Nanobody variants against a Sphingobacteriales response regulator

The binder, a nanobody, covers a surface of helices and loops on a response regulator transcription factor from Sphingobacteriales, whose sequence here may represent one domain. All structures and binding outcomes are computed predictions rather than laboratory measurements.

Target sequence: MVKRILIIEDDPGILELLYFIFETEGYKVDGFLKGKSAADITLLKPDLIILDIRIEGFAQTGDQICADLKAIIPPYNTPVLLLSAEKNLSQLAAACFSDSFLAKPFDLNTLLKRVSELAA

Starting nanobody: EVQLVESGGGLVQAGGSLRLSCAASGRTFGIYIMGWFRQAPGKERTFVARIITSDGSTYYADSVKGRFTISRDNAKNTVYLQMNSLKPEDTAIYYCAAVVLDRSGQPSLYWGQGTQVTVSS

A model of the two together, with the target as the first chain:
Amino acid sequence: MVKRILIIEDDPGILELLYFIFETEGYKVDGFLKGKSAADITLLKPDLIILDIRIEGFAQTGDQICADLKAIIPPYNTPVLLLSAEKNLSQLAAACFSDSFLAKPFDLNTLLKRVSELAA
Amino acid sequence: EVQLVESGGGLVQAGGSLRLSCAASGRTFGIYIMGWFRQAPGKERTFVARIITSDGSTYYADSVKGRFTISRDNAKNTVYLQMNSLKPEDTAIYYCAAVVLDRSGQPSLYWGQGTQVTVSS
Repeated sequence: MVKRILIIEDDPGILELLYFIFETEGYKVDGFLKGKSAADITLLKPDLIILDIRIEGFAQTGDQICADLKAIIPPYNTPVLLLSAEKNLSQLAAACFSDSFLAKPFDLNTLLKRVSELAA
Repeated sequence: EVQLVESGGGLVQAGGSLRLSCAASGRTFGIYIMGWFRQAPGKERTFVARIITSDGSTYYADSVKGRFTISRDNAKNTVYLQMNSLKPEDTAIYYCAAVVLDRSGQPSLYWGQGTQVTVSS
């Protein structure tokens, strides 16, 4: 079964890079330049969710979306990776209970390892 | 700063073969992945094949498995796409692409200009 990665990333260059990388690794990618609510994300049934924190033009930040995903009852188990340039990324990740985080700019091999472990 | 130049496209009858080449130049020592994507008229660009430069491992889209072969000339920073048993649905602009890592392992993506492949029935 092909694993599906949902990505919310408002930088088109970074989103294109992530599409390229993950598709060449055999993942199916659903990438969005615009934000999506936790409810809309769950309808797409991803195996992994990658969220930027700052999302231009959307009412929620990625850590707020993550917090909403983690607050779903009964528990929603799809892992969340925060991918961001925010300086307080580790604090925001802890506060929203994300499964992992990675700072931009990122090391490619670190990203691939995190994703493979999370999407397993 | 990597430049990619594709060649080898053209018109071919169904069942025929073509070999595409992509030559990389510039700061090529950091190239991690080279590969091919294609874009049919009115469609989005889709993955075809890639090769990892360090170990030569390959990966193919299901639609081309068994018909297309990607290979790399280690001495020339050139990748090839051997396309056999071509079908009209393979008609597309074929783009070479490369992921290049800097010294910190940060990736950048580069695209070639594209080369047209047209498969007539």

Numbering is sequential along each chain, not by an antibody scheme. The covered target surface includes hydrophobic L17, F20 and I21, polar E16, T24 and E25, and the stretch from P105 to N109. Each variant applies swaps to the nanobody and is compared with the best design so far, initially the starting sequence.

1. R50->Q + G105->D scores far below the starting design. In CDR2, R50 forms a salt bridge with target E25 and a hydrogen bond to the target T24 backbone, while G105 in CDR3 bonds backbone to backbone with target L108. Glutamine lacks the charge for that bridge, but with no reliable pose for the variant, neither swap can be singled out.

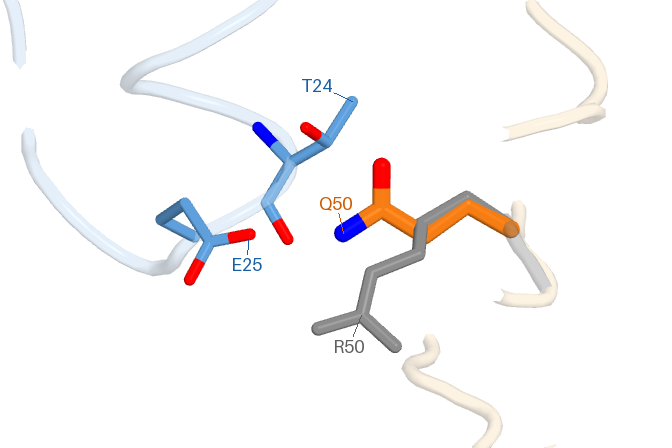
R50->Q near target T24 and E25, overlaid on the earlier pose, with the old side chain gray, the new one orange and target residues blue. Throughout, dashed lines are the polar contacts of just the one model drawn; a bond that most other predictions lack is treated as absent in the text.

2. With S104->N + L109->M, predicted affinity falls. Both swaps lie in CDR3, where position 104 only grazes target D107 before and after. Methionine keeps leucine's packing on target L17 and F20 but loses target E16, and nearby contacts shuffle. Branched leucine may fit this helix face better.

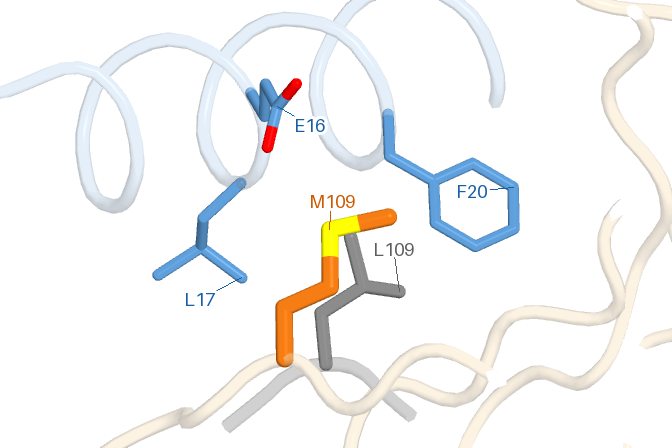
L109->M beside target E16, L17 and F20.

3. G105->A + S108->G makes the modelled interaction much weaker. Alanine retains the backbone bond to target L108, and binder position 108 still just brushes target L17. The contacts do not explain the drop, although moving a glycine could change the shapes CDR3 favors.

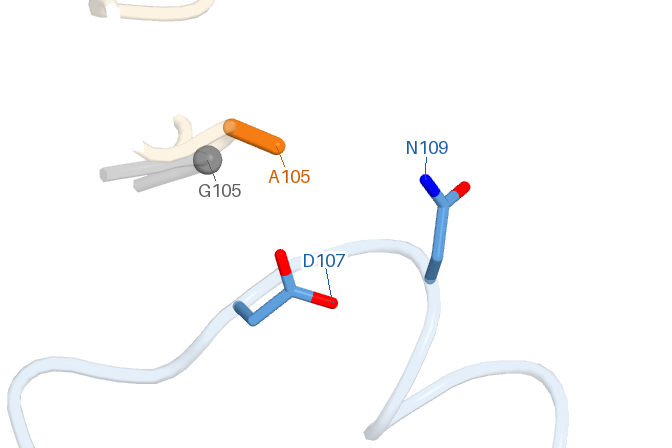
G105->A near target D107 and N109.

4. Predicted affinity falls steeply with R50->I + G105->Y, and no dependable pose emerges. Isoleucine cannot reproduce arginine's polar bonds to target T24 and E25, and tyrosine adds a large ring where glycine approaches target L108. Either could be responsible.

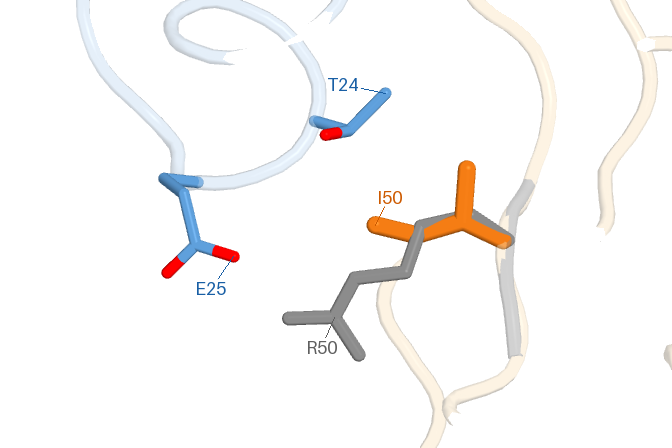
R50->I near target T24 and E25, overlaid on the earlier pose.

5. I52->Y + Y59->D, both in CDR2, scores far below the best design so far. I52 makes only glancing contact with target E25, while Y59 rests on target T24 and G26. The variant cannot be placed with confidence, but aspartate plausibly suffers from bringing negative charge near target E25.

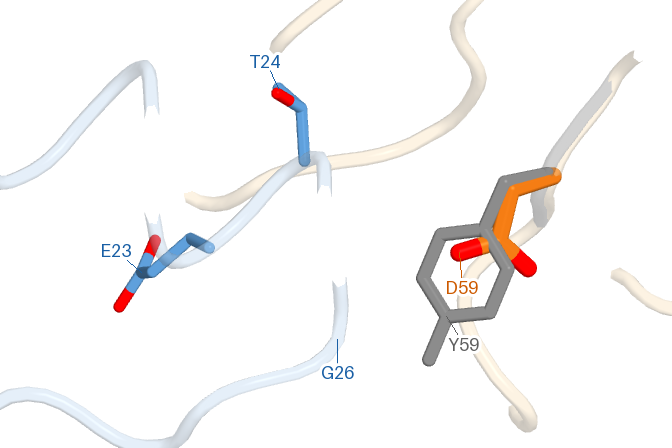
Y59->D near target E23, T24 and G26, overlaid on the earlier pose.

6. For I52->H + L109->Y, the modelled interaction gets much weaker and the pose is uncertain. Histidine replaces a marginal contact with target E25. Tyrosine replaces a leucine lying against target E16, L17 and F20, where its ring may be too bulky.

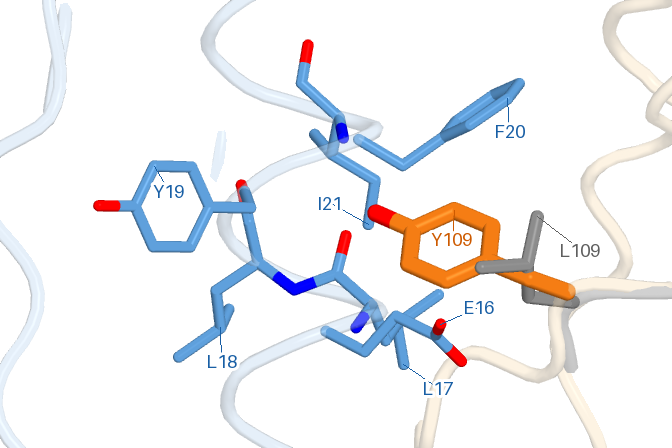
L109->Y beside the target helix from E16 to I21, overlaid on the earlier pose.

7. Y59->Q + A97->F lowers predicted affinity sharply. Glutamine merely skims the target T24 to G26 stretch that tyrosine packs against. In CDR3, F97 meets target T24 instead of F20, and binder V99 also loses F20. Thinner coverage of this ring may outweigh a new hydrogen bond from binder Y32 to target N109.

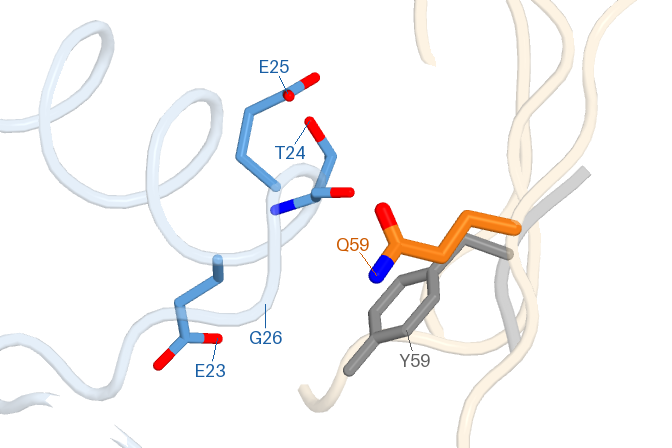
Y59->Q beside target E23, T24, E25 and G26.

8. With Y59->R + S104->R, predicted affinity rises, and both swaps are carried forward. R59 hydrogen-bonds to the target T24 backbone and lies against target E25 and G26, whereas tyrosine only packs. R104, like serine, scarcely reaches target D107. Positive charge near acidic residues could help at either position.

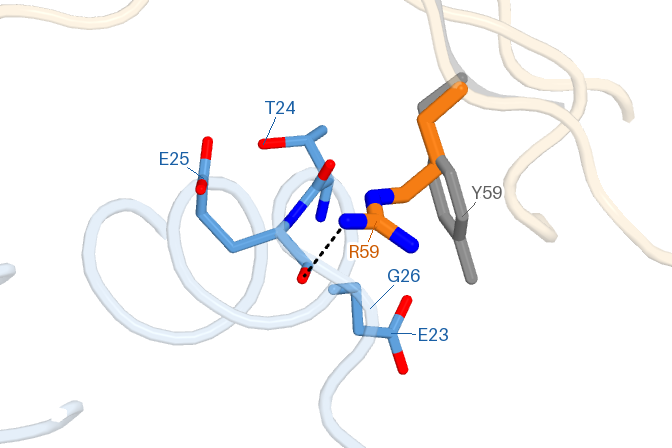
Y59->R beside target E23, T24, E25 and G26.

9. A97->F + G105->K scores below the new best design so far. K105 keeps the backbone bond to target L108 and adds packing on target D107. F97 again moves to target T24, and binder V99 trades target F20 for I21. The repeated loss of F20 contact suggests that position 97 has little spare room.

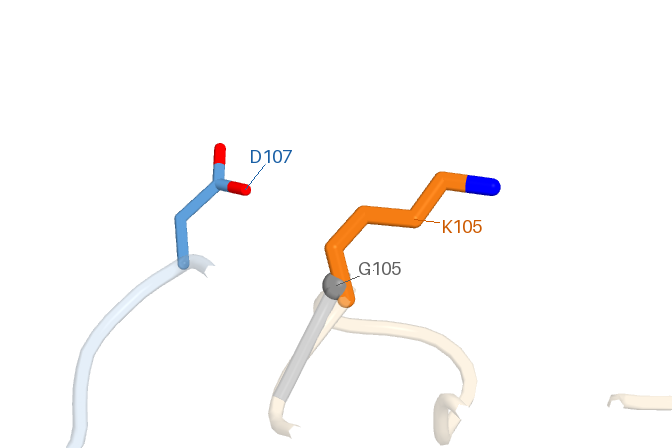
G105->K beside target D107.

10. The modelled interaction weakens greatly with R50->L + V99->P, leaving no trustworthy pose. Leucine cannot supply arginine's bonds to target T24 and E25. Proline replaces a valine that touches target F20 and may also distort the CDR3 backbone.

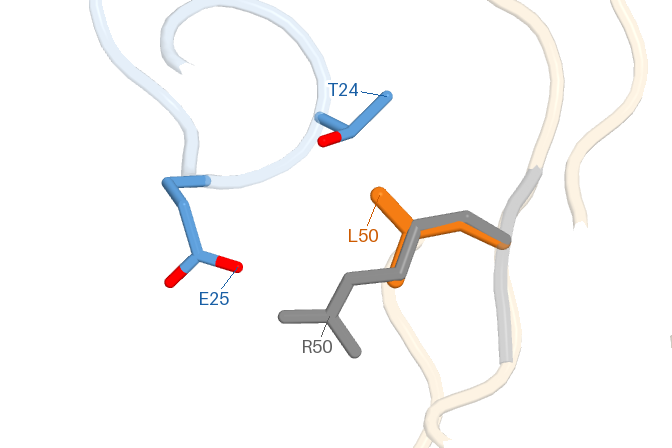
R50->L near target T24 and E25, overlaid on the earlier pose.

11. R50->K + L109->N brings a large fall in predicted affinity. Lysine retains the salt bridge to target E25 and packing on target T24, but not the backbone hydrogen bond. Asparagine loses target E16 and sets a polar amide against hydrophobic L17 and F20. Both changes are plausible costs.

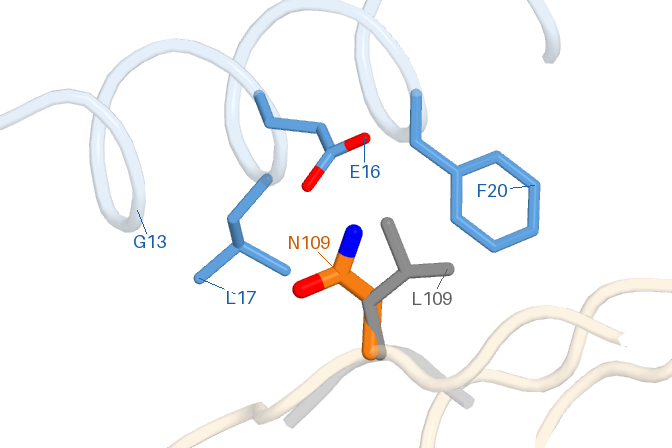
L109->N near target G13, E16, L17 and F20.

12. Y32->I + S108->D scores far below the best design so far. In CDR1, isoleucine hardly reaches target L108, on which tyrosine packs, while binder D108 remains peripheral to target L17. Binder L101 and G105 also lose target L108, and binder P107 loses target I21. New contacts to the target, from V99 to L17 and from Q106 to the F106 backbone, apparently do not compensate.

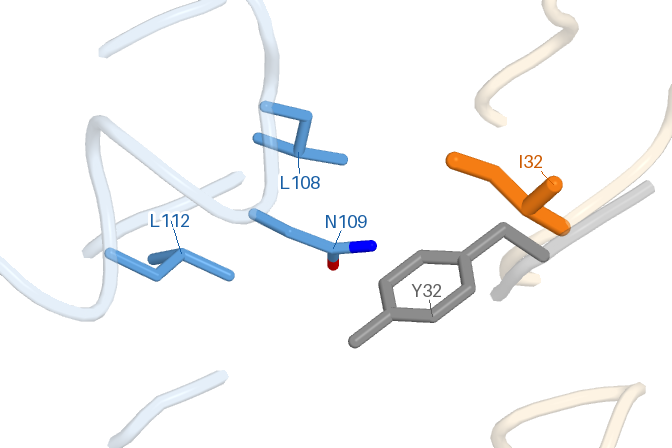
Y32->I near target L108, N109 and L112.

13. After R59->Y + A97->R, predicted affinity is far lower and the pose is unresolved. Tyrosine restores the starting residue, giving up arginine's charge beside target E25. Since the starting design accommodates Y59, the likelier problem is a long, charged R97 where alanine meets target F20.

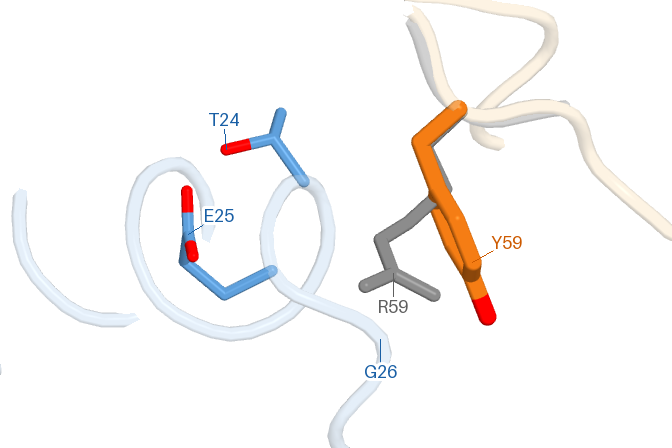
R59->Y near target T24, E25 and G26, overlaid on the earlier pose.

14. I52->Y + V99->L makes the modelled interaction stronger, and this variant becomes the best design so far. Y52 turns a glancing contact into a hydrogen bond with target E25. L99 extends valine's packing on target F20 to I21 and L108, while binder I33 picks up F20 and binder P107 releases I21. Both swaps may contribute, which suggests that Y59->D is the main liability in variant 5.

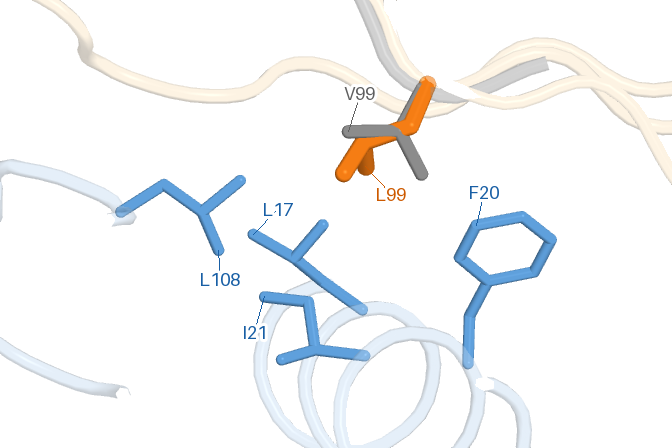
V99->L among target L17, F20, I21 and L108.

15. Predicted affinity drops sharply with L99->F + R104->K. Phenylalanine keeps leucine's partners and adds target L17, while lysine loses the faint contact with target D107. However, binder L101 and G105 let go of target L108, and binder P107 leaves target F106. The larger ring may push CDR3 out of position.

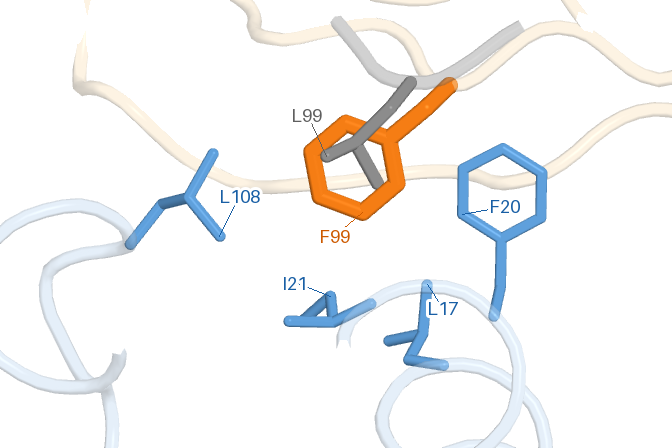
L99->F among target L17, F20, I21 and L108.

16. R50->K + R59->H scores far below the best design so far. Lysine again packs on target T24 without bonding to its backbone, and histidine gives up target E25 and G26. Framework F37 and F47 also lose target T24, and binder L99 loses target I21, suggesting that the arginines help seat this side of the nanobody.

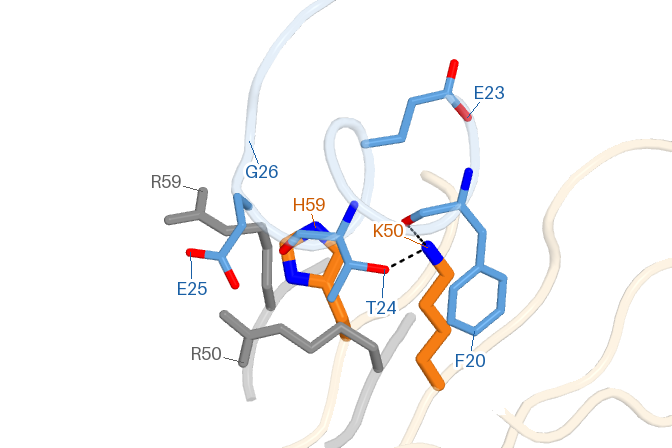
R50->K + R59->H near target F20, E23, T24, E25 and G26.

17. With I33->M + G105->V, the modelled interaction gets weaker. In CDR1, methionine keeps target F20 and adds T24. Valine loses the backbone bond to target L108 and only brushes target P105. Binder Y32 and Q106 gain contacts, but binder L99, P107 and W111 lose some, perhaps because branched valine reshapes the loop.

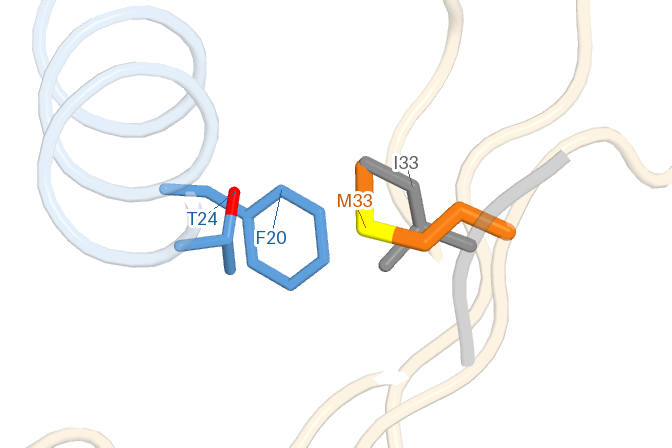
I33->M beside target F20 and T24.

18. M34->V + Q106->Y raises predicted affinity, and both swaps are kept. Position 34 in CDR1 has no lasting target contact with either residue. In CDR3, tyrosine extends glutamine's packing on target P105 to F106 and D107. Its broad ring is the likelier source of the gain, though an indirect effect of V34 remains possible.

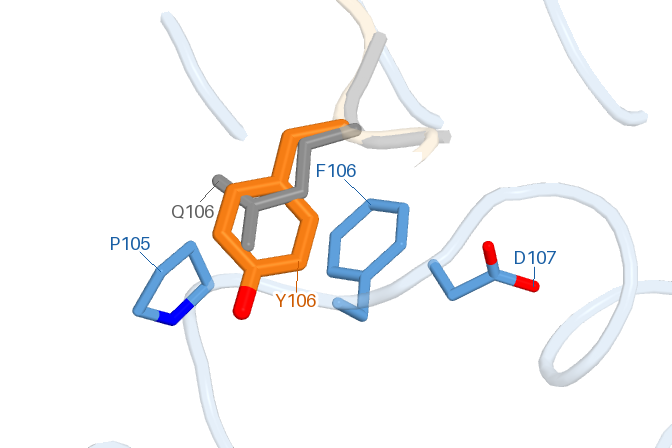
Q106->Y beside target P105, F106 and D107.

Variant 18 is the best design overall, carrying M34->V + I52->Y + Y59->R + V99->L + S104->R + Q106->Y. It scores far above the starting design, and its interface is predicted with confidence.

Final nanobody: EVQLVESGGGLVQAGGSLRLSCAASGRTFGIYIVGWFRQAPGKERTFVARIYTSDGSTRYADSVKGRFTISRDNAKNTVYLQMNSLKPEDTAIYYCAALVLDRRGYPSLYWGQGTQVTVSS

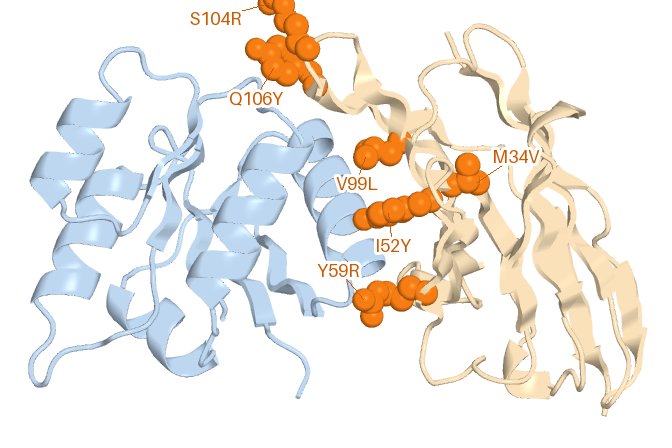
The final complex, with the target pale blue, the binder pale orange and side chains that differ from the start as orange spheres.

The predictions favor closely fitted hydrophobic side chains over target L17, F20, I21 and L108: small A97, medium-sized I33, L99, L101 and L109, and the rings of Y32, F37 and P107. Around target T24 and E25, they favor positive charge and hydrogen-bond donors, supplied by R50, Y52 and R59, with F47 packing alongside. Binder Y106 covers the target loop from P105 to D107, G105 bonds to the target L108 backbone, and framework R45 and W111 make polar contacts with target E16.

Because the swaps come in pairs, individual effects remain inferences. With that limit, the predictions argue against replacing binder R50 (even with lysine), G105 or L109, placing an acid at position 59, enlarging position 97, or going beyond leucine to phenylalanine at position 99. They disfavor added contacts that come at the expense of the existing hold on target F20 and L108.